Target, an addiction module antidote protein: MTRKRNPSTPGDILKHEFMEPLSLTAYRVAKQTGLQPIHISEIIKGKRRITAETSLLLGKFLGTSATYWMDLQTSHDLRIAQREMADRLKAVMPYVA
Starting binder, 93 residues: MEKSEYERFREALKRIAEDLIDVLENVTDPKLKEQLKEQIIERLKFNMRRFERLAKNKEEPEAKKLLSFIKKVRELIENDNLTPETAEELLKE

Backbone model:
Amino acid sequence: MTRKRNPSTPGDILKHEFMEPLSLTAYRVAKQTGLQPIHISEIIKGKRRITAETSLLLGKFLGTSATYWMDLQTSHDLRIAQREMADRLKAVMPYVA
Amino acid sequence: MEKSEYERFREALKRIAEDLIDVLENVTDPKLKEQLKEQIIERLKFNMRRFERLAKNKEEPEAKKLLSFIKKVRELIENDNLTPETAEELLKE
Repeated sequence: MTRKRNPSTPGDILKHEFMEPLSLTAYRVAKQTGLQPIHISEIIKGKRRITAETSLLLGKFLGTSATYWMDLQTSHDLRIAQREMADRLKAVMPYVA
Repeated sequence: MEKSEYERFREALKRIAEDLIDVLENVTDPKLKEQLKEQIIERLKFNMRRFERLAKNKEEPEAKKLLSFIKKVRELIENDNLTPETAEELLKE
């Protein structure tokens, strides 16, 4: 029986790989980045998408690349989508120029 | 009892390993799988470097346990031996 897995959201990653290990609160993240605390809370809960502005600010504050957080969102979206459309994706043949 | 920061670091690395297992087992398109695998391995390596710096030269048993765990993971990566099976074993640590 395969273990059921939930792909990590950018918010999950922010919480579990940065905030909790380093004892950073959402308030402190918001204060140091200039982001609104409610936006940080919503990102953590998976209710708010990462914008370019947010990716730049989090990247600078947390020492990641500027694209890091947007790339995590892209990867999460692709993991979810491919589960739902694997057969549709397989049926598409690559264009060979 | 509250987990030490070093135990939290190790748990964070295990969460990344869990993402890797999911990609290796559940992503069917070969190019997408390889792209996602590479990103997750880079995320794992990035966090390993961060946590290693914070745990280096610390005397706490949990810091030493974390460094030993990181050494195991690094060796698996370097030998291209981070598979669903070896990653599942890491989750048990």

The target belongs to the HigA family, bacterial antitoxins that neutralize a partner toxin. The binder's first two helices do most of the touching. They meet a site with acidic Glu17 and Glu20, basic Arg5, Arg79 and Arg83, and hydrophobic ground around Phe18, Pro21, Leu22 and Leu78.

Every structure and binding effect here is computed: presumably a reasonable guess from a structure prediction model, never a measurement. Each mutant is compared with the current lead, at first the starting design. Mutations come in sets, so each result belongs to the whole set.

### Positions 8, 39 and 51

Can smaller or less polar side chains serve here? The mutations are arginine 8 to isoleucine, glutamine 39 to histidine and phenylalanine 51 to leucine. Arg8 hydrogen-bonds to the backbone of the target's Glu20, Gln39 to the backbone of Asp71 and to Ser75, and Phe51 rests on Pro21.

The mutant comes out behind in the prediction, so the lead stays. Ile8 lies against the target's Glu20 and Pro21 without a hydrogen bond, His39 keeps only the bond to Ser75, and Leu51 finds no lasting contact. Lost polar contacts probably contribute.

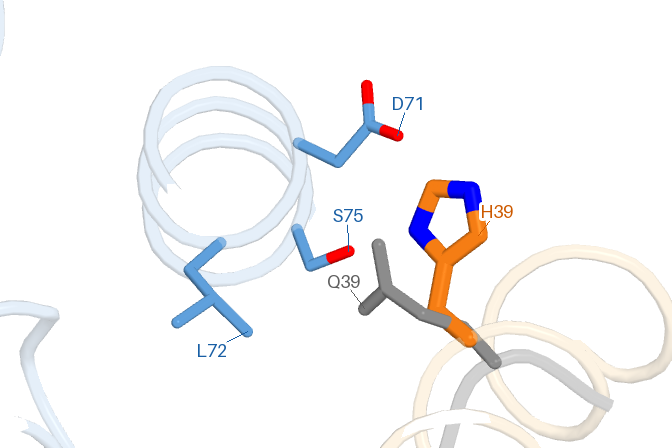
Glutamine 39 to histidine, old side chain gray and new one orange, near the target's Asp71, Leu72 and Ser75 in blue. Only one of the repeated predictions is pictured each time, with dashes for its possible hydrogen bonds; a bond that most other predictions lack is treated as absent in the text.

### Positions 9, 19 and 36

What if the acid at 19 grows longer? Aspartate 19 to glutamate joins phenylalanine 9 to leucine and leucine 36 to tyrosine. Phe9 covers the target's Pro21, Asp19 bonds to Ser8 and pairs with Arg79, and Leu36 sits on Ser75 and Arg79.

Predicted binding is weaker, and the lead is unchanged. Glu19 now pairs with both Arg5 and Arg79 of the target but loses the bond to Ser8's backbone. Leu9 still covers Pro21, while Tyr36 touches only Arg79. The extra charge pairing evidently doesn't compensate for whatever else is lost.

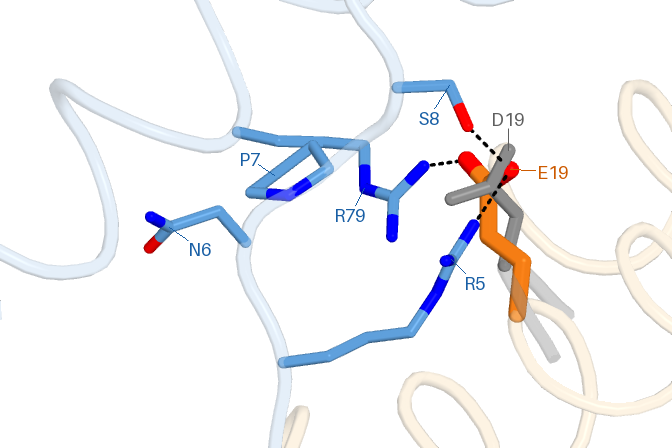
Aspartate 19 to glutamate, beside the target's Arg5, Asn6, Pro7, Ser8 and Arg79.

### Positions 12, 39 and 43

Does Arg43 need its charge? Here arginine 43 becomes leucine, with alanine 12 to asparagine and glutamine 39 to arginine. Arg43 forms a salt bridge with the target's Glu17 and lies against Ile13. Ala12 also touches Glu17, and Gln39 holds Asp71 and Ser75.

Computed binding goes down sharply, and the lead stands. The model finds no clear placement for this mutant, so its new contacts can't be read. Losing the positive charge opposite Glu17 is one plausible cause.

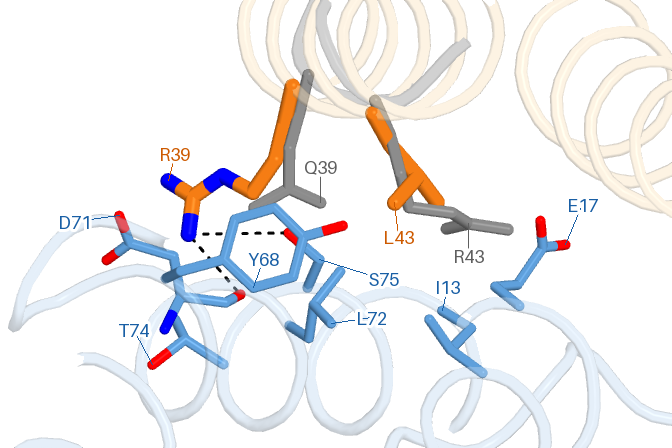
Arginine 43 to leucine and glutamine 39 to arginine, near the target's Ile13, Glu17, Tyr68, Asp71, Leu72, Thr74 and Ser75.

### Positions 15, 36 and 46

How much does the ring at 46 matter? Phenylalanine 46 to alanine comes with arginine 15 to leucine and leucine 36 to histidine. Phe46 packs against the target's Phe18 and Thr64, Arg15 against His16, and Leu36 against Ser75 and Arg79.

The set is predicted to weaken binding greatly; the lead holds. Leu15 gains neighbors in the target's Ser8, Asp12, Ile13 and Glu17, and His36 bonds to Ser75 and Gln82. Ala46, though, merely grazes Tyr68. Its small side chain probably leaves a gap that the new contacts don't offset.

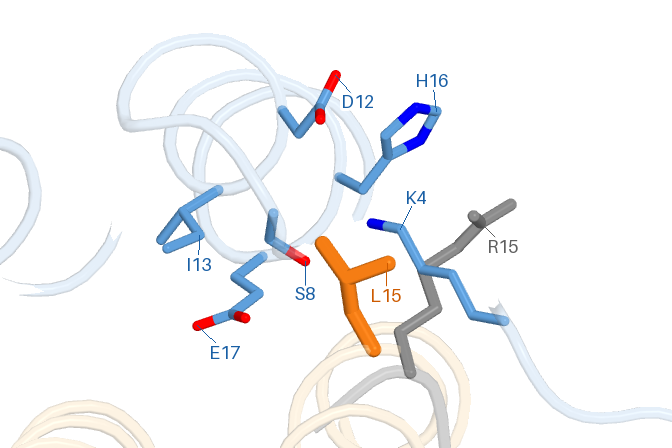
Arginine 15 to leucine, near the target's Lys4, Ser8, Asp12, Ile13, His16 and Glu17.

### Positions 27, 32 and 43

Can the hydrophobic side chains be reshaped while 43 becomes an aromatic? The mutations are valine 27 to leucine, leucine 32 to isoleucine and arginine 43 to histidine. Val27 touches the target's Gln82, Leu32 packs on Leu78 and Gln82, and Arg43 pairs with Glu17.

This mutant comes out far behind in the prediction, leaving the lead in place. Again the model gives no clear placement, so the contacts explain nothing directly. Histidine is shorter than arginine and often uncharged, which may weaken the pairing with Glu17.

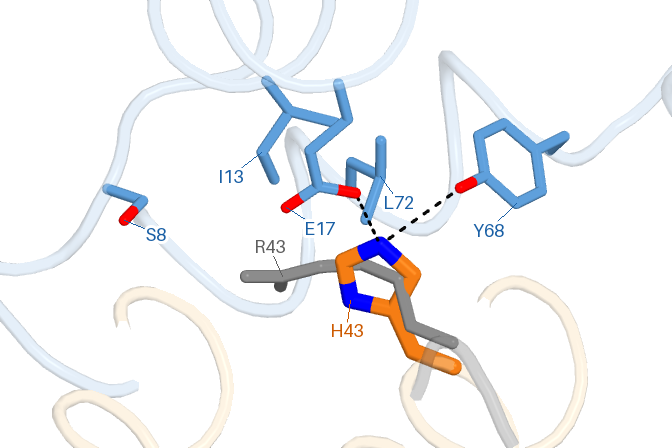
Arginine 43 to histidine, near the target's Ser8, Ile13, Glu17, Tyr68 and Leu72.

### Positions 9 and 88

Does Pro21 need an aromatic partner, and does Glu88 need to be acidic? Phenylalanine 9 becomes methionine, and glutamate 88 becomes arginine. Phe9 lies on the target's Pro21; Glu88 pairs with Arg3 and Arg5.

Predicted binding is stronger, and this mutant becomes the current lead. Met9 still covers Pro21, while Arg88 has no lasting contact. Asp19 swaps its salt bridge from the target's Arg79 to Arg5. Methionine's flexible, hydrophobic chain may suit Pro21, but the contacts don't settle which mutation helps.

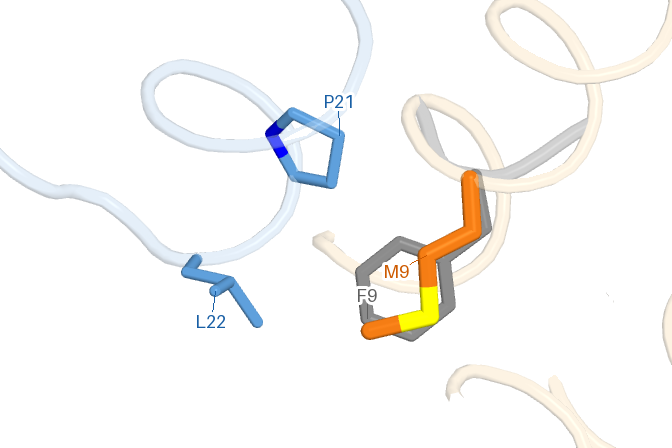
Phenylalanine 9 to methionine, beside the target's Pro21 and Leu22.

### Positions 9, 19 and 39

Can 19 do without its charge? Aspartate 19 to isoleucine comes with methionine 9 to tyrosine and glutamine 39 to arginine. In the lead, Asp19 pairs with the target's Arg5 and bonds to Ser8, Met9 covers Pro21, and Gln39 bonds to Ser75 and Asp71's backbone.

Computed binding drops a long way, so the lead is kept. Tyr9 stays on Pro21 and Arg39 still reaches Asp71 and Ser75, but Ile19 only brushes the target's Ser8 and Glu17. A hydrophobic side chain can't replace the salt bridge, a likely part of the loss.

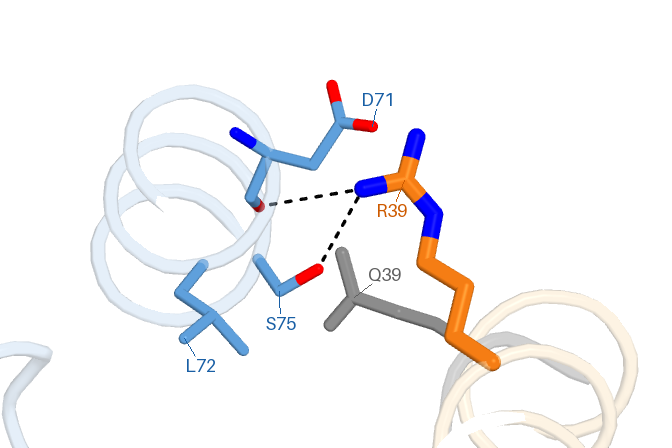
Glutamine 39 to arginine, near the target's Asp71, Leu72 and Ser75.

### Positions 47 and 51

What do a positive charge at 47 and a hydroxyl at 51 bring? Asparagine 47 becomes lysine and phenylalanine 51 becomes tyrosine. Asn47 hydrogen-bonds to the target's Glu17, and Phe51 rests on Pro21.

The pair comes out behind in the prediction, and the lead remains. Yet both newcomers bond to the backbone of the target's Glu17, and Tyr51 keeps Pro21. Arg50, meanwhile, loses its own bond to that backbone and its packing on Phe18. Crowding by the larger Lys47 is one possible reason.

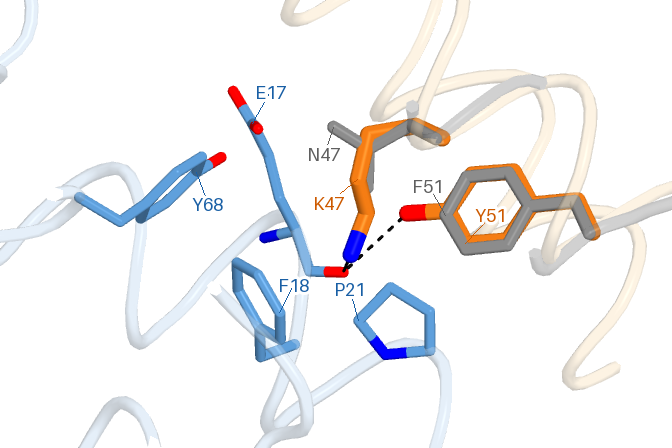
Asparagine 47 to lysine and phenylalanine 51 to tyrosine, near the target's Glu17, Phe18, Pro21 and Tyr68.

### Positions 36 and 43

Is any positive charge enough at 43? Arginine 43 becomes lysine, alongside leucine 36 to asparagine. Arg43 pairs with the target's Glu17 and packs on Ile13; Leu36 covers Ser75 and Arg79.

Binding is predicted to weaken greatly, so the lead stays. Lys43 keeps the salt bridge to Glu17 and touches the target's Tyr68 and Leu72, but leaves Ile13. Asn36 reaches only Arg79. Its small, polar side chain probably covers this surface poorly.

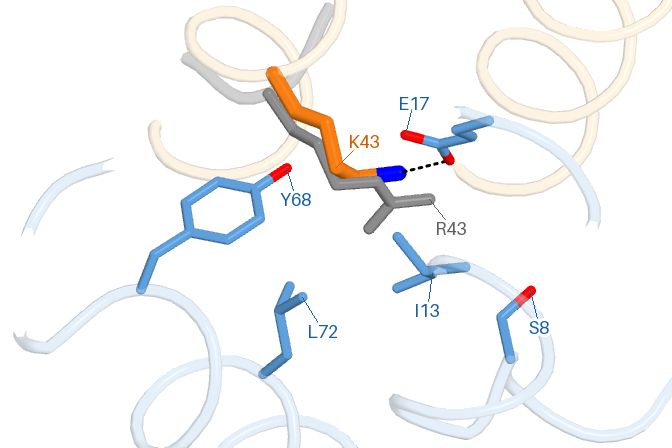
Arginine 43 to lysine, near the target's Ser8, Ile13, Glu17, Tyr68 and Leu72.

### Positions 5, 51 and 88

How does tyrosine 51 fare in other company? Phenylalanine 51 to tyrosine returns with glutamate 5 to isoleucine and arginine 88 to glutamate. Glu5 only skims the target's Pro21, Phe51 rests on Pro21, and Arg88 has no lasting contact.

The mutant comes out ahead in the prediction and takes over as the current lead. Tyr51 keeps Pro21 and bonds to the backbone of the target's Glu17, Glu88 pairs with Arg5, and Ile5 still makes only glancing contact. Asp19 regains its salt bridge with Arg79. The added polar and charged contacts are a reasonable explanation, though not one that separates the three.

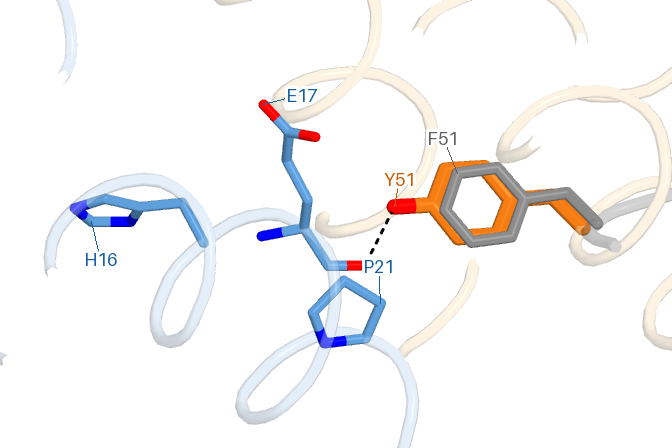
Phenylalanine 51 to tyrosine, near the target's His16, Glu17 and Pro21.

### Positions 15, 26 and 32

Can three contact positions change shape together? Arginine 15 becomes leucine, asparagine 26 tyrosine and leucine 32 methionine. Arg15 packs on the target's His16, Asn26 bonds through its backbone to Gln82, and Leu32 covers Leu78 and Gln82.

Predicted binding is much weaker, and the lead holds. Leu15 and Met32 keep their predecessors' contacts, but Tyr26 loses the backbone bond and hardly meets the target's Arg5 and Gln82. Bulky tyrosine may disturb the end of the helix; the contacts alone don't account for so large a drop.

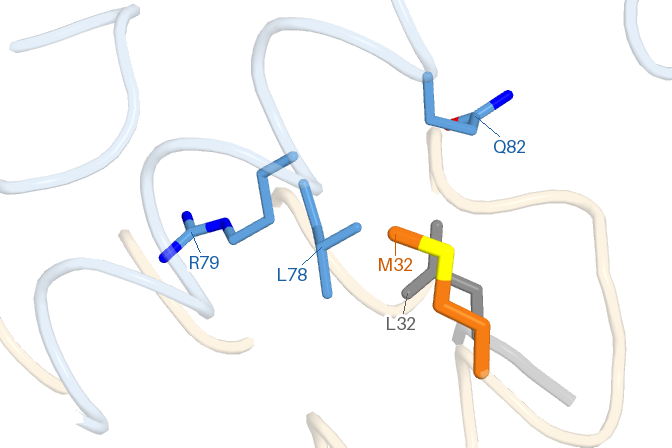
Leucine 32 to methionine, near the target's Leu78, Arg79 and Gln82.

### Positions 18, 29 and 43

What happens when charges are removed? Glutamate 18 becomes glutamine, aspartate 29 asparagine and arginine 43 alanine. Glu18 scarcely meets the target's Arg5, Asp29 packs on Leu89, and Arg43 pairs with Glu17.

Computed binding falls heavily, and the lead is unchanged. No clear placement emerges, so there are no new contacts to interpret. Alanine can neither pair with Glu17 nor fill arginine's space, which probably matters.

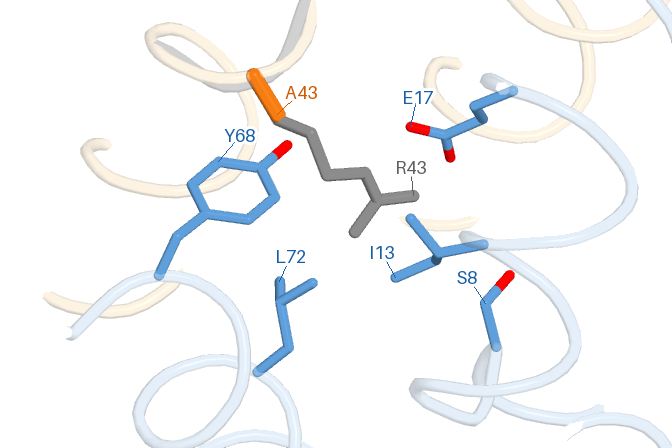
Arginine 43 to alanine, laid onto the earlier design's pose, near the target's Ser8, Ile13, Glu17, Tyr68 and Leu72.

### Positions 16 and 50

Can polarity move from 50 to 16? Isoleucine 16 becomes histidine and arginine 50 becomes leucine. Ile16 packs on the target's Glu17; Arg50 now lies on Leu22 and bonds to the backbone of Leu62.

The swap comes out far behind in the prediction, so the lead stays. His16 gains a hydrogen bond to the target's Glu17, but Leu50 barely meets Phe18 and Leu22. Leucine can't make Arg50's side-chain hydrogen bond, a likely cost.

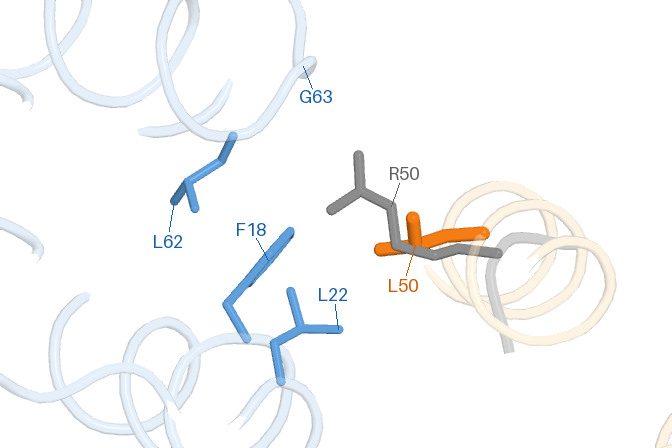
Arginine 50 to leucine, near the target's Phe18, Leu22, Leu62 and Gly63.

### Positions 46 and 91

Will a smaller, more polar ring do at 46? Phenylalanine 46 becomes histidine, and leucine 91 becomes glycine. Phe46 packs on the target's Phe18, Gly63 and Thr64; Leu91 makes slight contact with Arg5.

This mutant is predicted to weaken binding, and the lead remains. His46 keeps Phe18 and Thr64 but not Gly63, Gly91 touches nothing lastingly, and Glu88 loses its salt bridge with the target's Arg5. Histidine is probably a less hydrophobic match for Phe18.

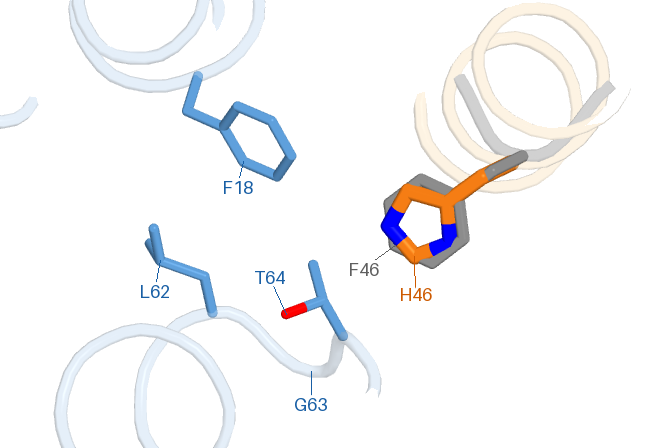
Phenylalanine 46 to histidine, near the target's Phe18, Leu62, Gly63 and Thr64.

### Positions 22, 36 and 50

Do longer or more flexible side chains fit? Aspartate 22 becomes glutamate, while leucine 36 and arginine 50 both become methionine. Asp22 pairs with the target's Arg79 and Arg83, Leu36 covers Ser75 and Arg79, and Arg50 holds Leu22 and Leu62's backbone.

Predicted binding is weaker; the lead is kept. Glu22 pairs only with Arg79, Met36 shifts to Leu78 and Arg79, and Met50 packs on Phe18. Fewer charged and polar contacts with the target probably explain part of this.

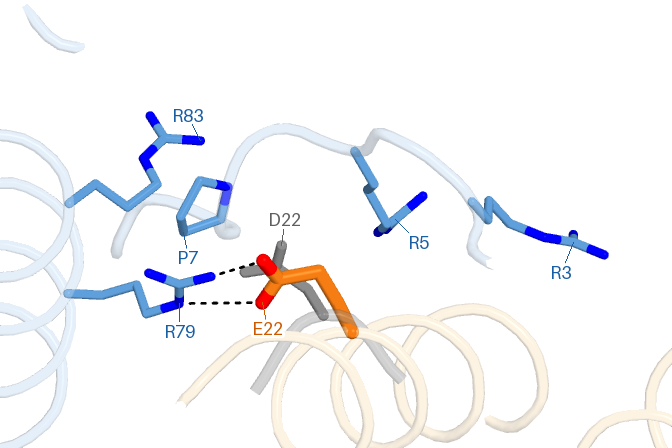
Aspartate 22 to glutamate, near the target's Arg3, Arg5, Pro7, Arg79 and Arg83.

### Positions 27 and 51

Can 51 give up its ring? Tyrosine 51 becomes valine, with valine 27 to leucine. Tyr51 rests on the target's Pro21 and bonds to Glu17's backbone; Val27 touches Gln82.

Computed binding goes down steeply, leaving the lead in place. Leu27 still meets Gln82, but Val51 has no lasting contact. Valine has neither the ring nor the hydroxyl, a likely share of the loss.

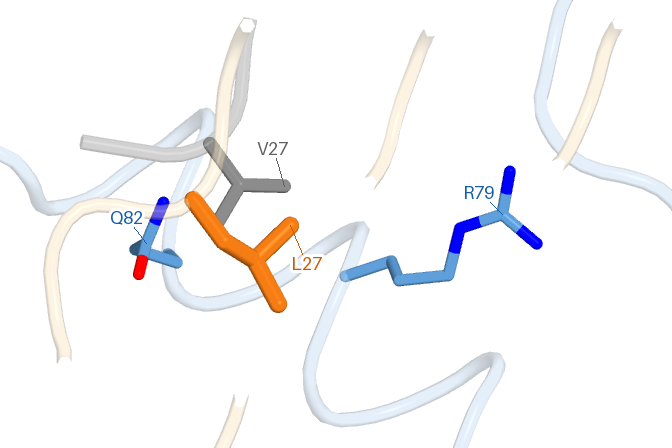
Valine 27 to leucine, near the target's Arg79 and Gln82.

### Positions 12 and 50

Could a lysine at 12 exploit the acidic patch? Alanine 12 becomes lysine and arginine 50 becomes tyrosine. Ala12 packs on the target's Glu17, and Arg50 holds Leu22 and Leu62's backbone.

The mutant falls far behind in the prediction, and the lead stands. Lys12 does pair with the target's Glu20 and bonds to His16's backbone, but Arg8 loses its contacts with Glu20. Tyr50 keeps only Leu22. Lysine's bulk may be displacing Arg8.

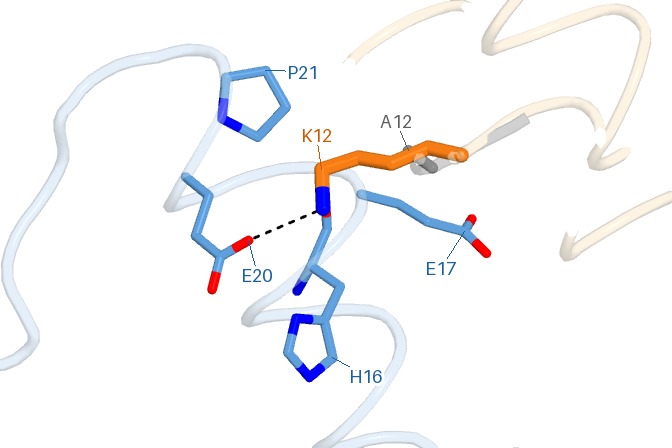
Alanine 12 to lysine, near the target's His16, Glu17, Glu20 and Pro21.

### The overall best

The best design is the lead set by isoleucine 5, tyrosine 51 and glutamate 88. It also carries methionine 9, and its predicted binding is far stronger than the starting design's.

Final binder: MEKSIYERMREALKRIAEDLIDVLENVTDPKLKEQLKEQIIERLKFNMRRYERLAKNKEEPEAKKLLSFIKKVRELIENDNLTPETAEELLKE

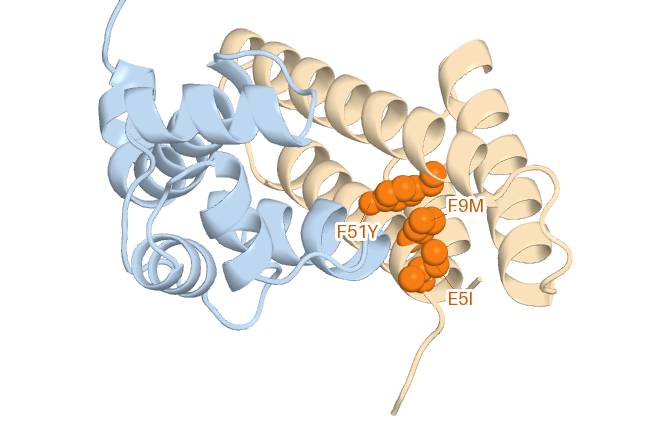
The whole final complex, target pale blue and binder pale orange, with side chains that differ from the start as orange spheres.

### What this target wants

The predictions favor arginine at 43, opposite the target's Glu17: leucine, histidine, lysine and alanine all sit in sets that fall far behind. Lysine's failure hints that charge alone isn't enough. They also favor arginine at 50, glutamine at 39, and aspartate at 19 and 22, facing the target's arginines. Lengthening either aspartate to glutamate coincides with weaker predicted binding.

Hydrophobic side chains suit 32, 36 and 46, with leucine at the first two and phenylalanine at the third. At 51 an aromatic ring looks best, and tyrosine adds a polar contact, though it also appears in a losing set. Methionine is the favored choice over Pro21 at 9. Position 12 seems to want something small, since asparagine and lysine both coincide with large losses. Position 88 is unsettled, because arginine and glutamate each arrive in a winning set.

What to avoid is trading an established contact for a merely plausible one. Several mutants gain hydrogen bonds or salt bridges and still lose in the prediction. Because every mutation came with others, these remain leanings to test one at a time.